# Mutating a minibinder against a putative acyltransferase

The target was a putative acyltransferase from Gammaproteobacteria.

Target sequence: MDTILELNEQFVKVLSPMDKSKLVRLIEMSAISVVIEEDDRIAGFLLAFTQGVKYESINYEWFNENYDSFLYIDRIVVSDQFQGKGVASTLYKLALNWATERSLLRVVAEIDVMPPNEPSLLFHQKMGFKEIELLTHNENKKVSLQELTIS

Starting binder sequence: QNLFDDDDYDPFFNIIFFFSANDIEGIIDAIRFTQKQIRRAKKFLKKAKSKKDRRRLKRFIKKLKRHLKRYIKALLKALSQ

Structure prediction before any mutation:
């Protein structure tokens, strides 16, 4: 616990303000939680969940209703200082390896289309993700649900 | 080809896993991955020509060994339940 608390404190400094207990709960719910650091500075982090978790997200619930086997990428955050240094691609490759070793069928994510998030959309295309559904949640929010199939 | 066998990510990325106390499989994966990172860092250390790079790699390996000890302690605790 002490080691987890120490790393959680560094993790909180990179994120928007978040309740420490909520962060611990998210990590405990997660299938994989990873931080990348370089020279004692947080470069980025990843949180992901498998099927069958009680996670309150309309997008996660769509995947959970439609697939029996998946790793859902809840978030990947890269520090501004580390942009363009391969942090996001490294985090995704770690998640893909984790899912592959557990014989999961796919990695899934949602990407905002409205409001537009062109950097994320382009990144996922380069990683090999393909759109499987387009959801309109309200007049101001549209997301692309995407999948990377694991062979 | 395994992603982590290619050595195509920044040699100084310290990759730190978090897991629940009961996740024995996840702890074992973290141990194996950290051992691989140590081997990779030692390979870079043998090829490093700069005094600055050698010192940075030695410090990084020391940090990785501390992480490995913490993961092994977590594994022993999880197995004792």
């Amino acid at each position: 616990m002490d080691t987890i608390l120490e790393l959680n404190e560094q993790f909180v400094k990179v994120l928007s303000p978040m309740d420490k207990s909520k962060l611990v709960r998210l990590i405990e719910m997660s299938a994989i939680s990873v931080v990348i650091e370089e020279d004692d500075r947080i470069a980025g982090f990843l949180l992901a969940f498998t099927q069958g978790v009680k996670y309150e997200s309309i997008n996660y619930e769509w995947f959970n209703e439609n697939y029996d086997s998946f790793l859902y990428i809840d978030r990947i955050v890269v520090s501004d200082q580390f942009q363009g240094k391969g942090v996001a691609s490294t985090l995704y490759k770690l998640a893909l390896n984790w899912a592959t070793e557990r014989s999961l069928l796919r990695v899934v994510a949602e990407i905002d289309v409205m409001p537009p998030n062109e950097p994320s959309l382009l990144f996922h295309q380069k990683m090999g993700f393909k759109e499987i559904e387009l959801l309109t949640h309200n007049e101001n929010k549209k997301v692309s649900l995407q999948e990377l199939t694991i062979s | 080809q395994n992603l982590f066998d290619d050595d195509d990510y920044d040699p100084f990325f310290n990759i730190i896993f978090f897991f629940s106390a009961n996740d024995i499989e996840g702890i074992i994966d973290a141990i194996r991955f950290t051992q691989k990172q140590i081997r990779r860092a030692k390979k870079f250390l043998k090829k490093a020509k700069s005094k600055k790079d050698r010192r940075r790699l030695k410090r990084f390996i020391k940090k990785l060994k501390r992480h490995l000890k913490r993961y092994i302690k977590a594994l022993l605790k999880a197995l004792s339940q």

All structures and binding outcomes here were predicted by computer, and none was measured in an experiment.

## The binder strand and its flanking loops

Trial 1, F13Y+K63R, was predicted to bind worse than the starting design, which remained the current lead. Binder loop residue F13 had nestled against target I36, E38, G86, V87 and T90. Tyrosine hydrogen-bonded to the backbone of target K85 but lost G86 and T90, perhaps because accommodating the hydroxyl displaced the ring. On the binder's second helix, K63R traded a salt bridge with target E37 for one with D39, keeping D40.

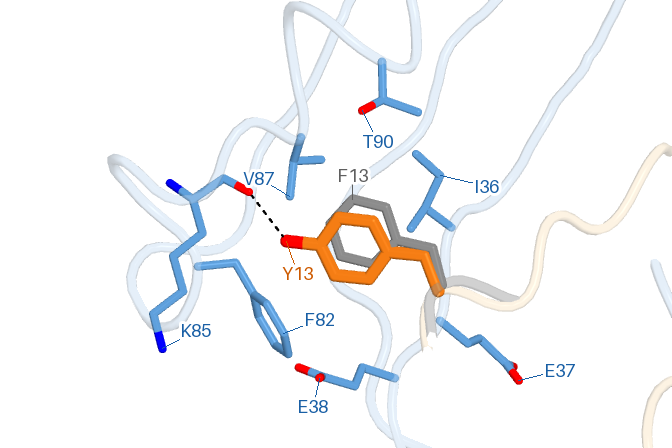
F13Y near target I36, E38, K85, V87 and T90, with the old side chain gray, the new one orange and target residues blue. The close-ups each come from a single predicted structure, whose polar contacts are dashed; some don't hold up in repeat predictions, and the text doesn't count them.

In trial 2, N2L+N14I+I15A left predicted binding about the same and was not kept. On the binder strand, I14 preserved the backbone hydrogen bond to target E37 but lost asparagine's other contacts there, and A15 only grazed target L94, where isoleucine had packed. Binder loop residue L2 settled against target N97, so gains and losses may have cancelled.

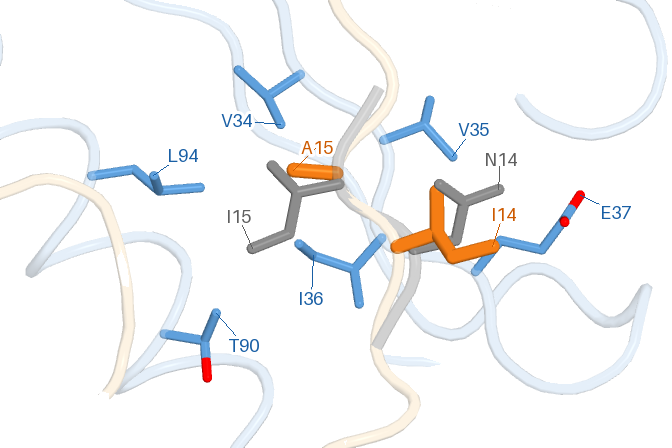
N14I+I15A beside target V34, V35, I36, E37 and L94.

Trial 3 introduced F13Y+K63L, and the design was predicted to bind worse. Tyrosine again exchanged target G86 and T90 for the K85 backbone, while the uncharged leucine forfeited the salt bridges to target E37 and D40. The shared result of trials 1 and 3 cast suspicion on F13Y, although both also removed binder K63.

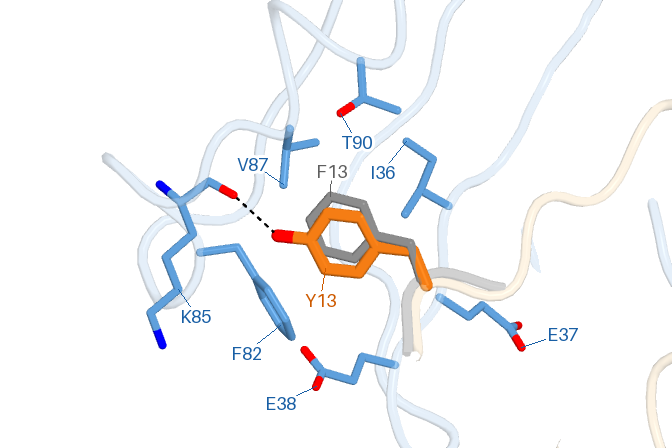
F13Y among target I36, E38, F82, K85, V87 and T90.

With N2D+S20A+A21P, trial 4 was predicted to bind better, and this design became the current lead. In the loop after the binder strand, A20 rested against target E28, which serine had only brushed, and P21 may have stiffened the backbone. Binder D2 made little contact, but nearby L3 gained packing against target L94 as F4 lost it, and binder D6 formed a salt bridge with target K93. No single mutation could be credited.

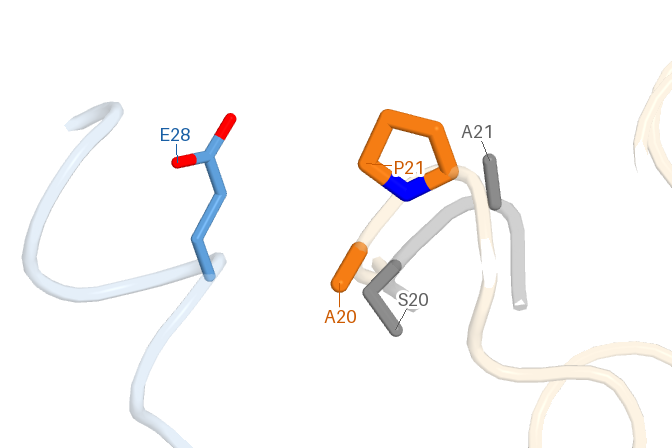
S20A+A21P next to target E28.

Trial 5, I16K+R56Y, was predicted to bind worse than this new lead. Lysine kept the strand's backbone bond to target V35 and added salt bridges to target E6 and E37. On the binder's second helix, however, tyrosine could not replace the salt bridges from R56 to target E38 and D39, and the binder shifted on the target. The new charge pairs apparently did not make up for the disruption.

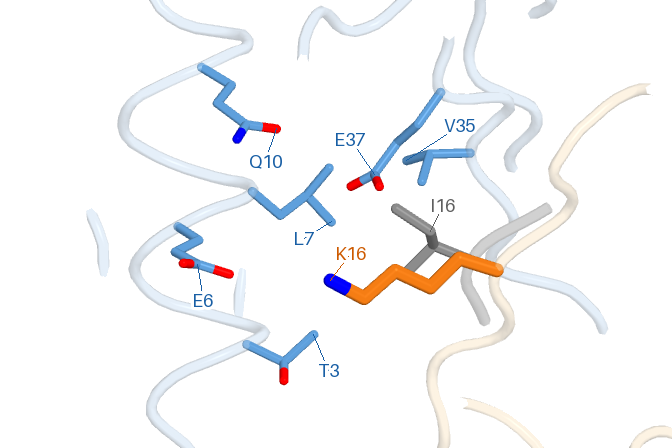
I16K near target E6, L7, V35 and E37.

## Around the target's K93–L94 helix and strand edge

The F12M+F19Y+F33L variant of trial 6 was predicted to bind far worse. The two loop mutations changed little locally: binder M12 still lay against target E38, and Y19 remained at the fringe of target I27. On the binder's first helix, L33 lost the packing against target L94 that the larger phenylalanine had supplied, and binder F18 also parted from target L7. Lost nonpolar contact plausibly contributed, but did not clearly explain so large a drop.

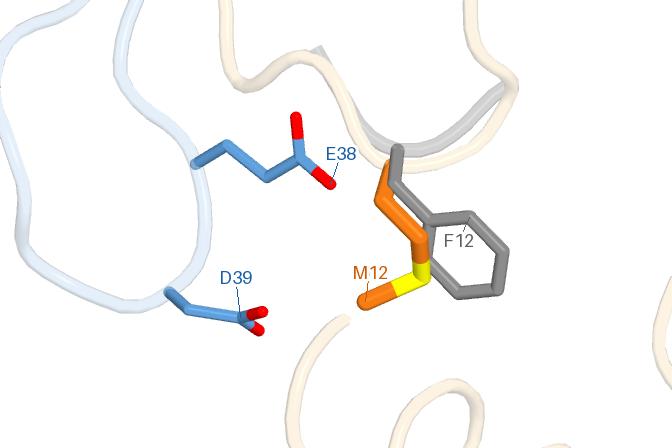
F12M beside target E38 and D39.

Trial 7 combined L3M+D6N+A20H, all in binder loops, and was predicted to bind worse. Methionine contacted target N97 instead of K93 and L94. Neutral N6 gave up the salt bridge to target K93, although binder D8 formed one in its place. Histidine scarcely reached target E28, and binder E25 lost its salt bridge with target R102. Each mutation undid a contact gained in trial 4, so any could have mattered.

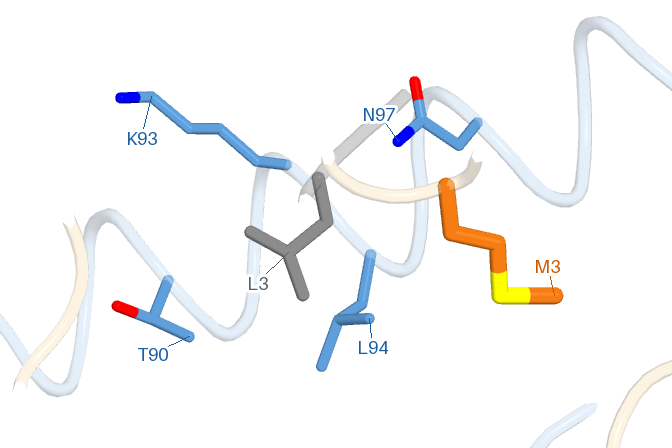
L3M near target T90, K93, L94 and N97.

After D10E+I15S in trial 8, the binder was predicted to bind far worse. Loop residue E10 no longer sat close to the like-charged target E38, which should have been harmless. Serine, however, left a small polar group where isoleucine had packed against target L94, near V34 and I36. The binder shifted and lost contacts with target K93, L94 and E37, making I15S the likelier cause.

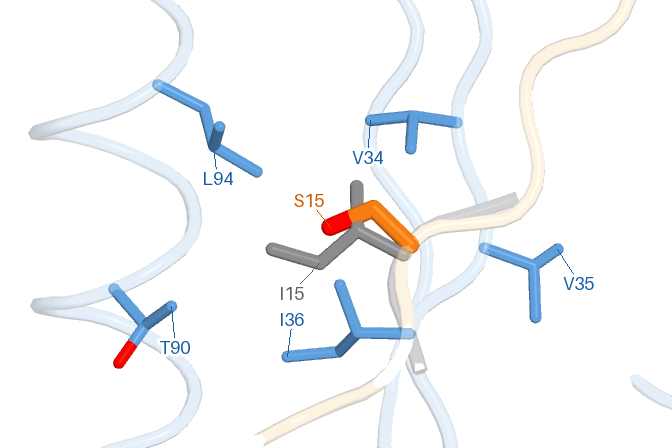
I15S among target V34, V35, I36, T90 and L94.

Trial 9 made the mutations F18Y+L76R, giving a design predicted to bind worse. On the binder strand, Y18 kept its backbone bond to target S33, reached I4 and hydrogen-bonded to the L7 backbone, but stopped packing against target I27 and S33. Binder position 76, in the second helix, had no stable contact before or after. Elsewhere, binder L3 and D6 lost their hold on the target helix. As with F13Y, an added hydrogen bond did not guarantee a gain.

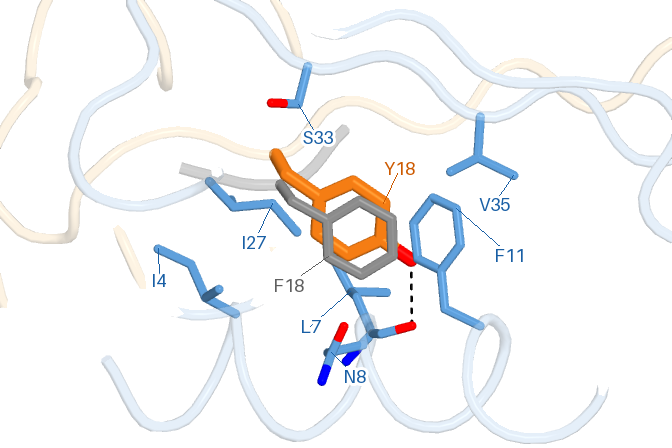
F18Y surrounded by target I4, L7, F11, I27, S33 and V35.

In trial 10, F12N+I15D+A20K was predicted to bind far worse. The original residues had packed against target E38, L94 and E28, respectively, but the variant could not be placed reliably, so its contacts were unknown. One plausible cause was the aspartate at binder position 15, since burying a charge among nonpolar side chains is costly.

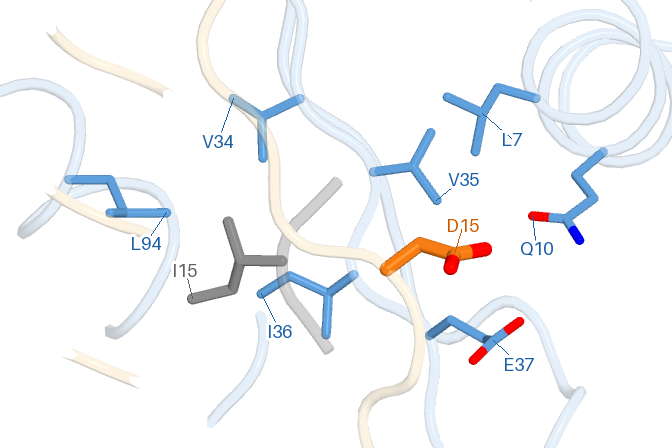
I15D, superimposed on the earlier design's pose, near target V34, V35, I36, E37 and L94.

Predicted binding was essentially unchanged by D10E+I16L+R70F in trial 11, and the current lead stood. Binder L16 reproduced isoleucine's backbone bond to target V35 and its packing against E37. Binder E10 again avoided target E38, while F70, on the second helix, lost arginine's contact with target T3. The tolerance of D10E here strengthened the case against I15S in trial 8.

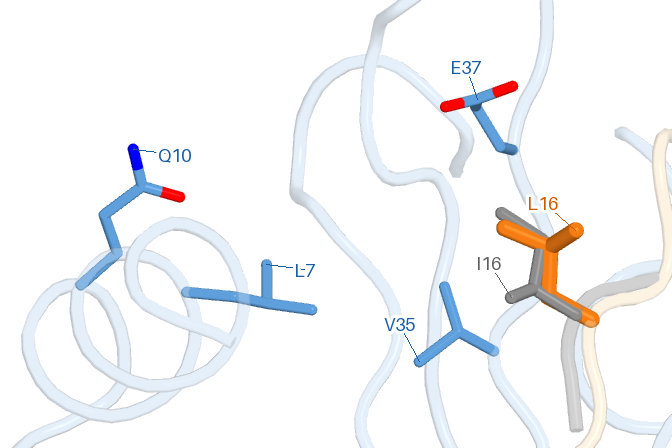
I16L beside target L7, Q10, V35 and E37.

Trial 12, L3I+F33L, was predicted to bind worse. Binder I3 retained target L94 but lost K93, and binder L33 only skimmed L94. Both designs containing F33L had thus fared poorly, suggesting that the reach of the aromatic ring mattered, though this mutation was not tested alone.

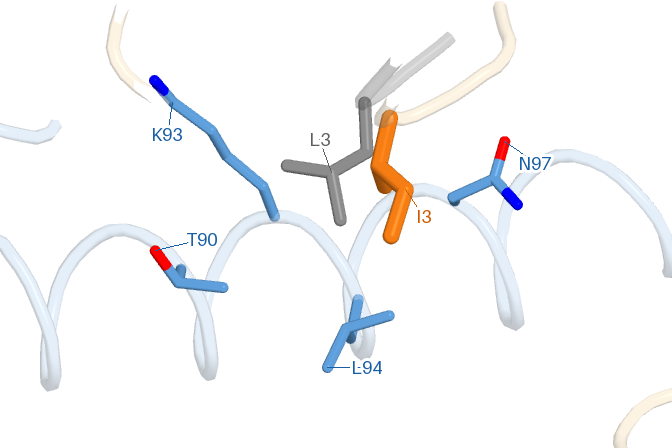
L3I alongside target T90, K93, L94 and N97.

## The start of the binder strand and the N-terminal loop

Trial 13 brought N14L+I27A and was predicted to bind better, so both mutations joined those of trial 4 in the current lead. Binder L14 kept the backbone bond and packing with target E37, while losing asparagine's additional hydrogen bond. Binder position 27, in the first helix, made no lasting target contact in either form. Binder F4 replaced L3 against target K93 and L94, and binder K63 lost its salt bridge to E37. These contacts did not readily explain the gain.

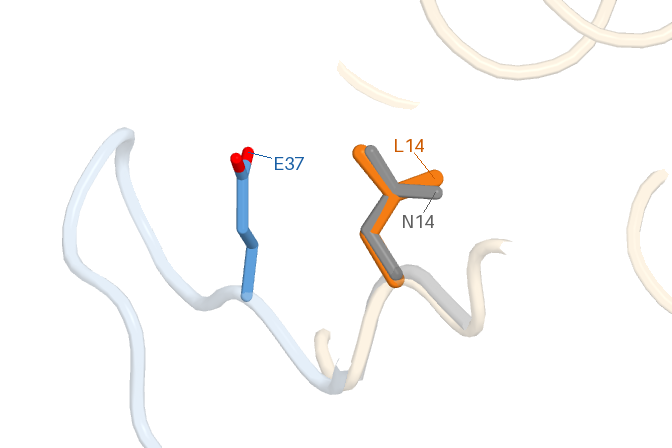
N14L next to target E37.

In trial 14, L3I+F4L was predicted to bind about as well as the current lead and was not carried forward. Binder F4 had lain against target K93, L94 and N97, whereas L4 made no stable contact. Binder position 3, previously bonded through its backbone to target N97, now packed against T90, K93 and L94. The neighboring hydrophobic residues seemed able to substitute for each other.

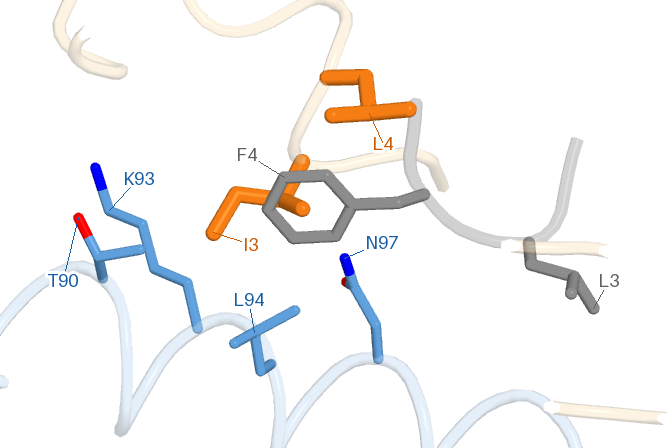
L3I+F4L near target T90, K93, L94 and N97, with the old binder superimposed on the new pose.

Trial 15, L3F+E25A, made no appreciable difference to predicted binding, and the current lead stayed. Binder F3 leaned on target L96 in place of the backbone bond to N97. On the binder's first helix, alanine gave up glutamate's packing and salt bridge with target R102. Either that charge pair contributed little or the new ring contact compensated.

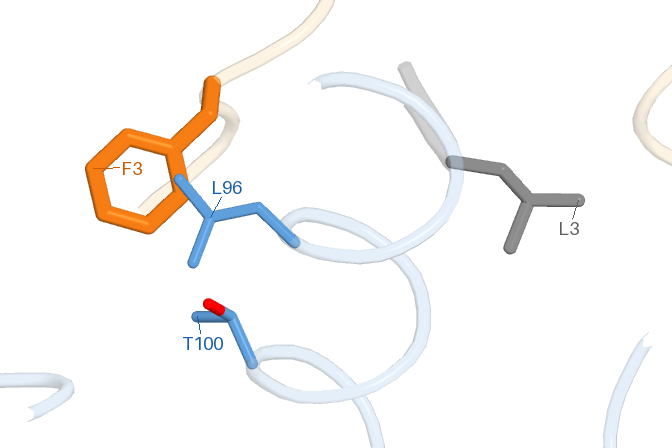
L3F near target L96 and T100, with the old binder superimposed on the new pose.

With L14A+I15L, trial 16 was predicted to bind far worse. The backbone bond and packing with target E37 passed from binder position 14 to position 15, which left target L94, suggesting that the strand had slipped out of register. In the shifted complex, binder F4 lost target K93 and L94, and binder Y9 moved from target T90 to I36, E38 and K85. Losing isoleucine's strand-favoring β-branch, shrinking its neighbor, or both could have been responsible.

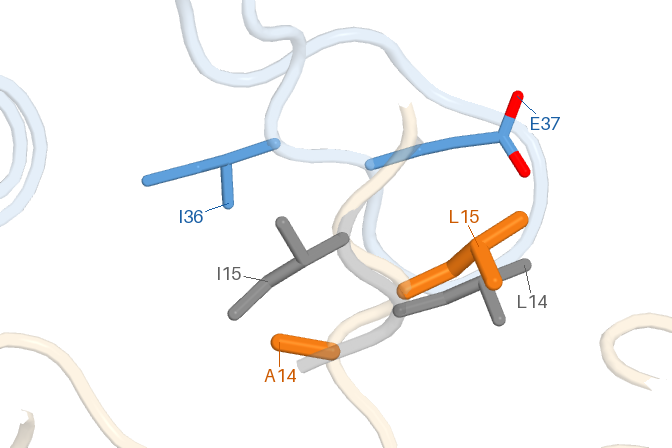
L14A+I15L beside target I36 and E37, with the old binder superimposed on the new pose.

## The interface as a whole

The best design came from trial 13. It carried N2D+N14L+S20A+A21P+I27A and was predicted to bind far better than the starting design, with a confidently modelled interface.

Final binder sequence: QDLFDDDDYDPFFLIIFFFAPNDIEGAIDAIRFTQKQIRRAKKFLKKAKSKKDRRRLKRFIKKLKRHLKRYIKALLKALSQ

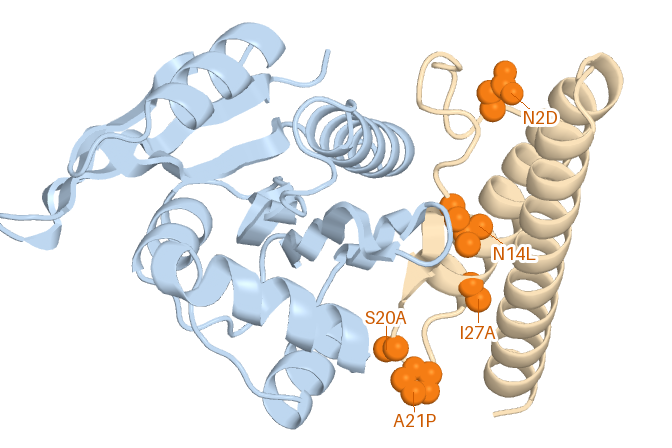
The final complex, with the target pale blue, the binder pale orange and side chains that differ from the start shown as orange spheres.

The predictions favored a binder strand whose positions 14, 16 and 18 made backbone hydrogen bonds with target E37, V35 and S33. Leucine suited binder position 14, and either isoleucine or leucine suited 16. Isoleucine appeared safest at position 15, facing target L94: alanine was tolerated in one combination, but designs with serine, aspartate or leucine there fared far worse.

Around the strand, the predictions favored phenylalanine at binder positions 13, 18 and 33, and a hydrophobic residue at 3 or 4 against target K93 and L94. They also favored alanine and proline at binder positions 20 and 21 near target E28, and positive side chains at binder 56 and 63 facing the acidic target stretch from E37 to D40.

Because every trial combined mutations, these preferences remained inferences. On that basis, the changes to avoid were tyrosine at binder position 13 or 18, a smaller side chain at 33, loss of positive charge at 56 or 63, and above all a polar residue at 15 or mutations that disturbed the strand's register.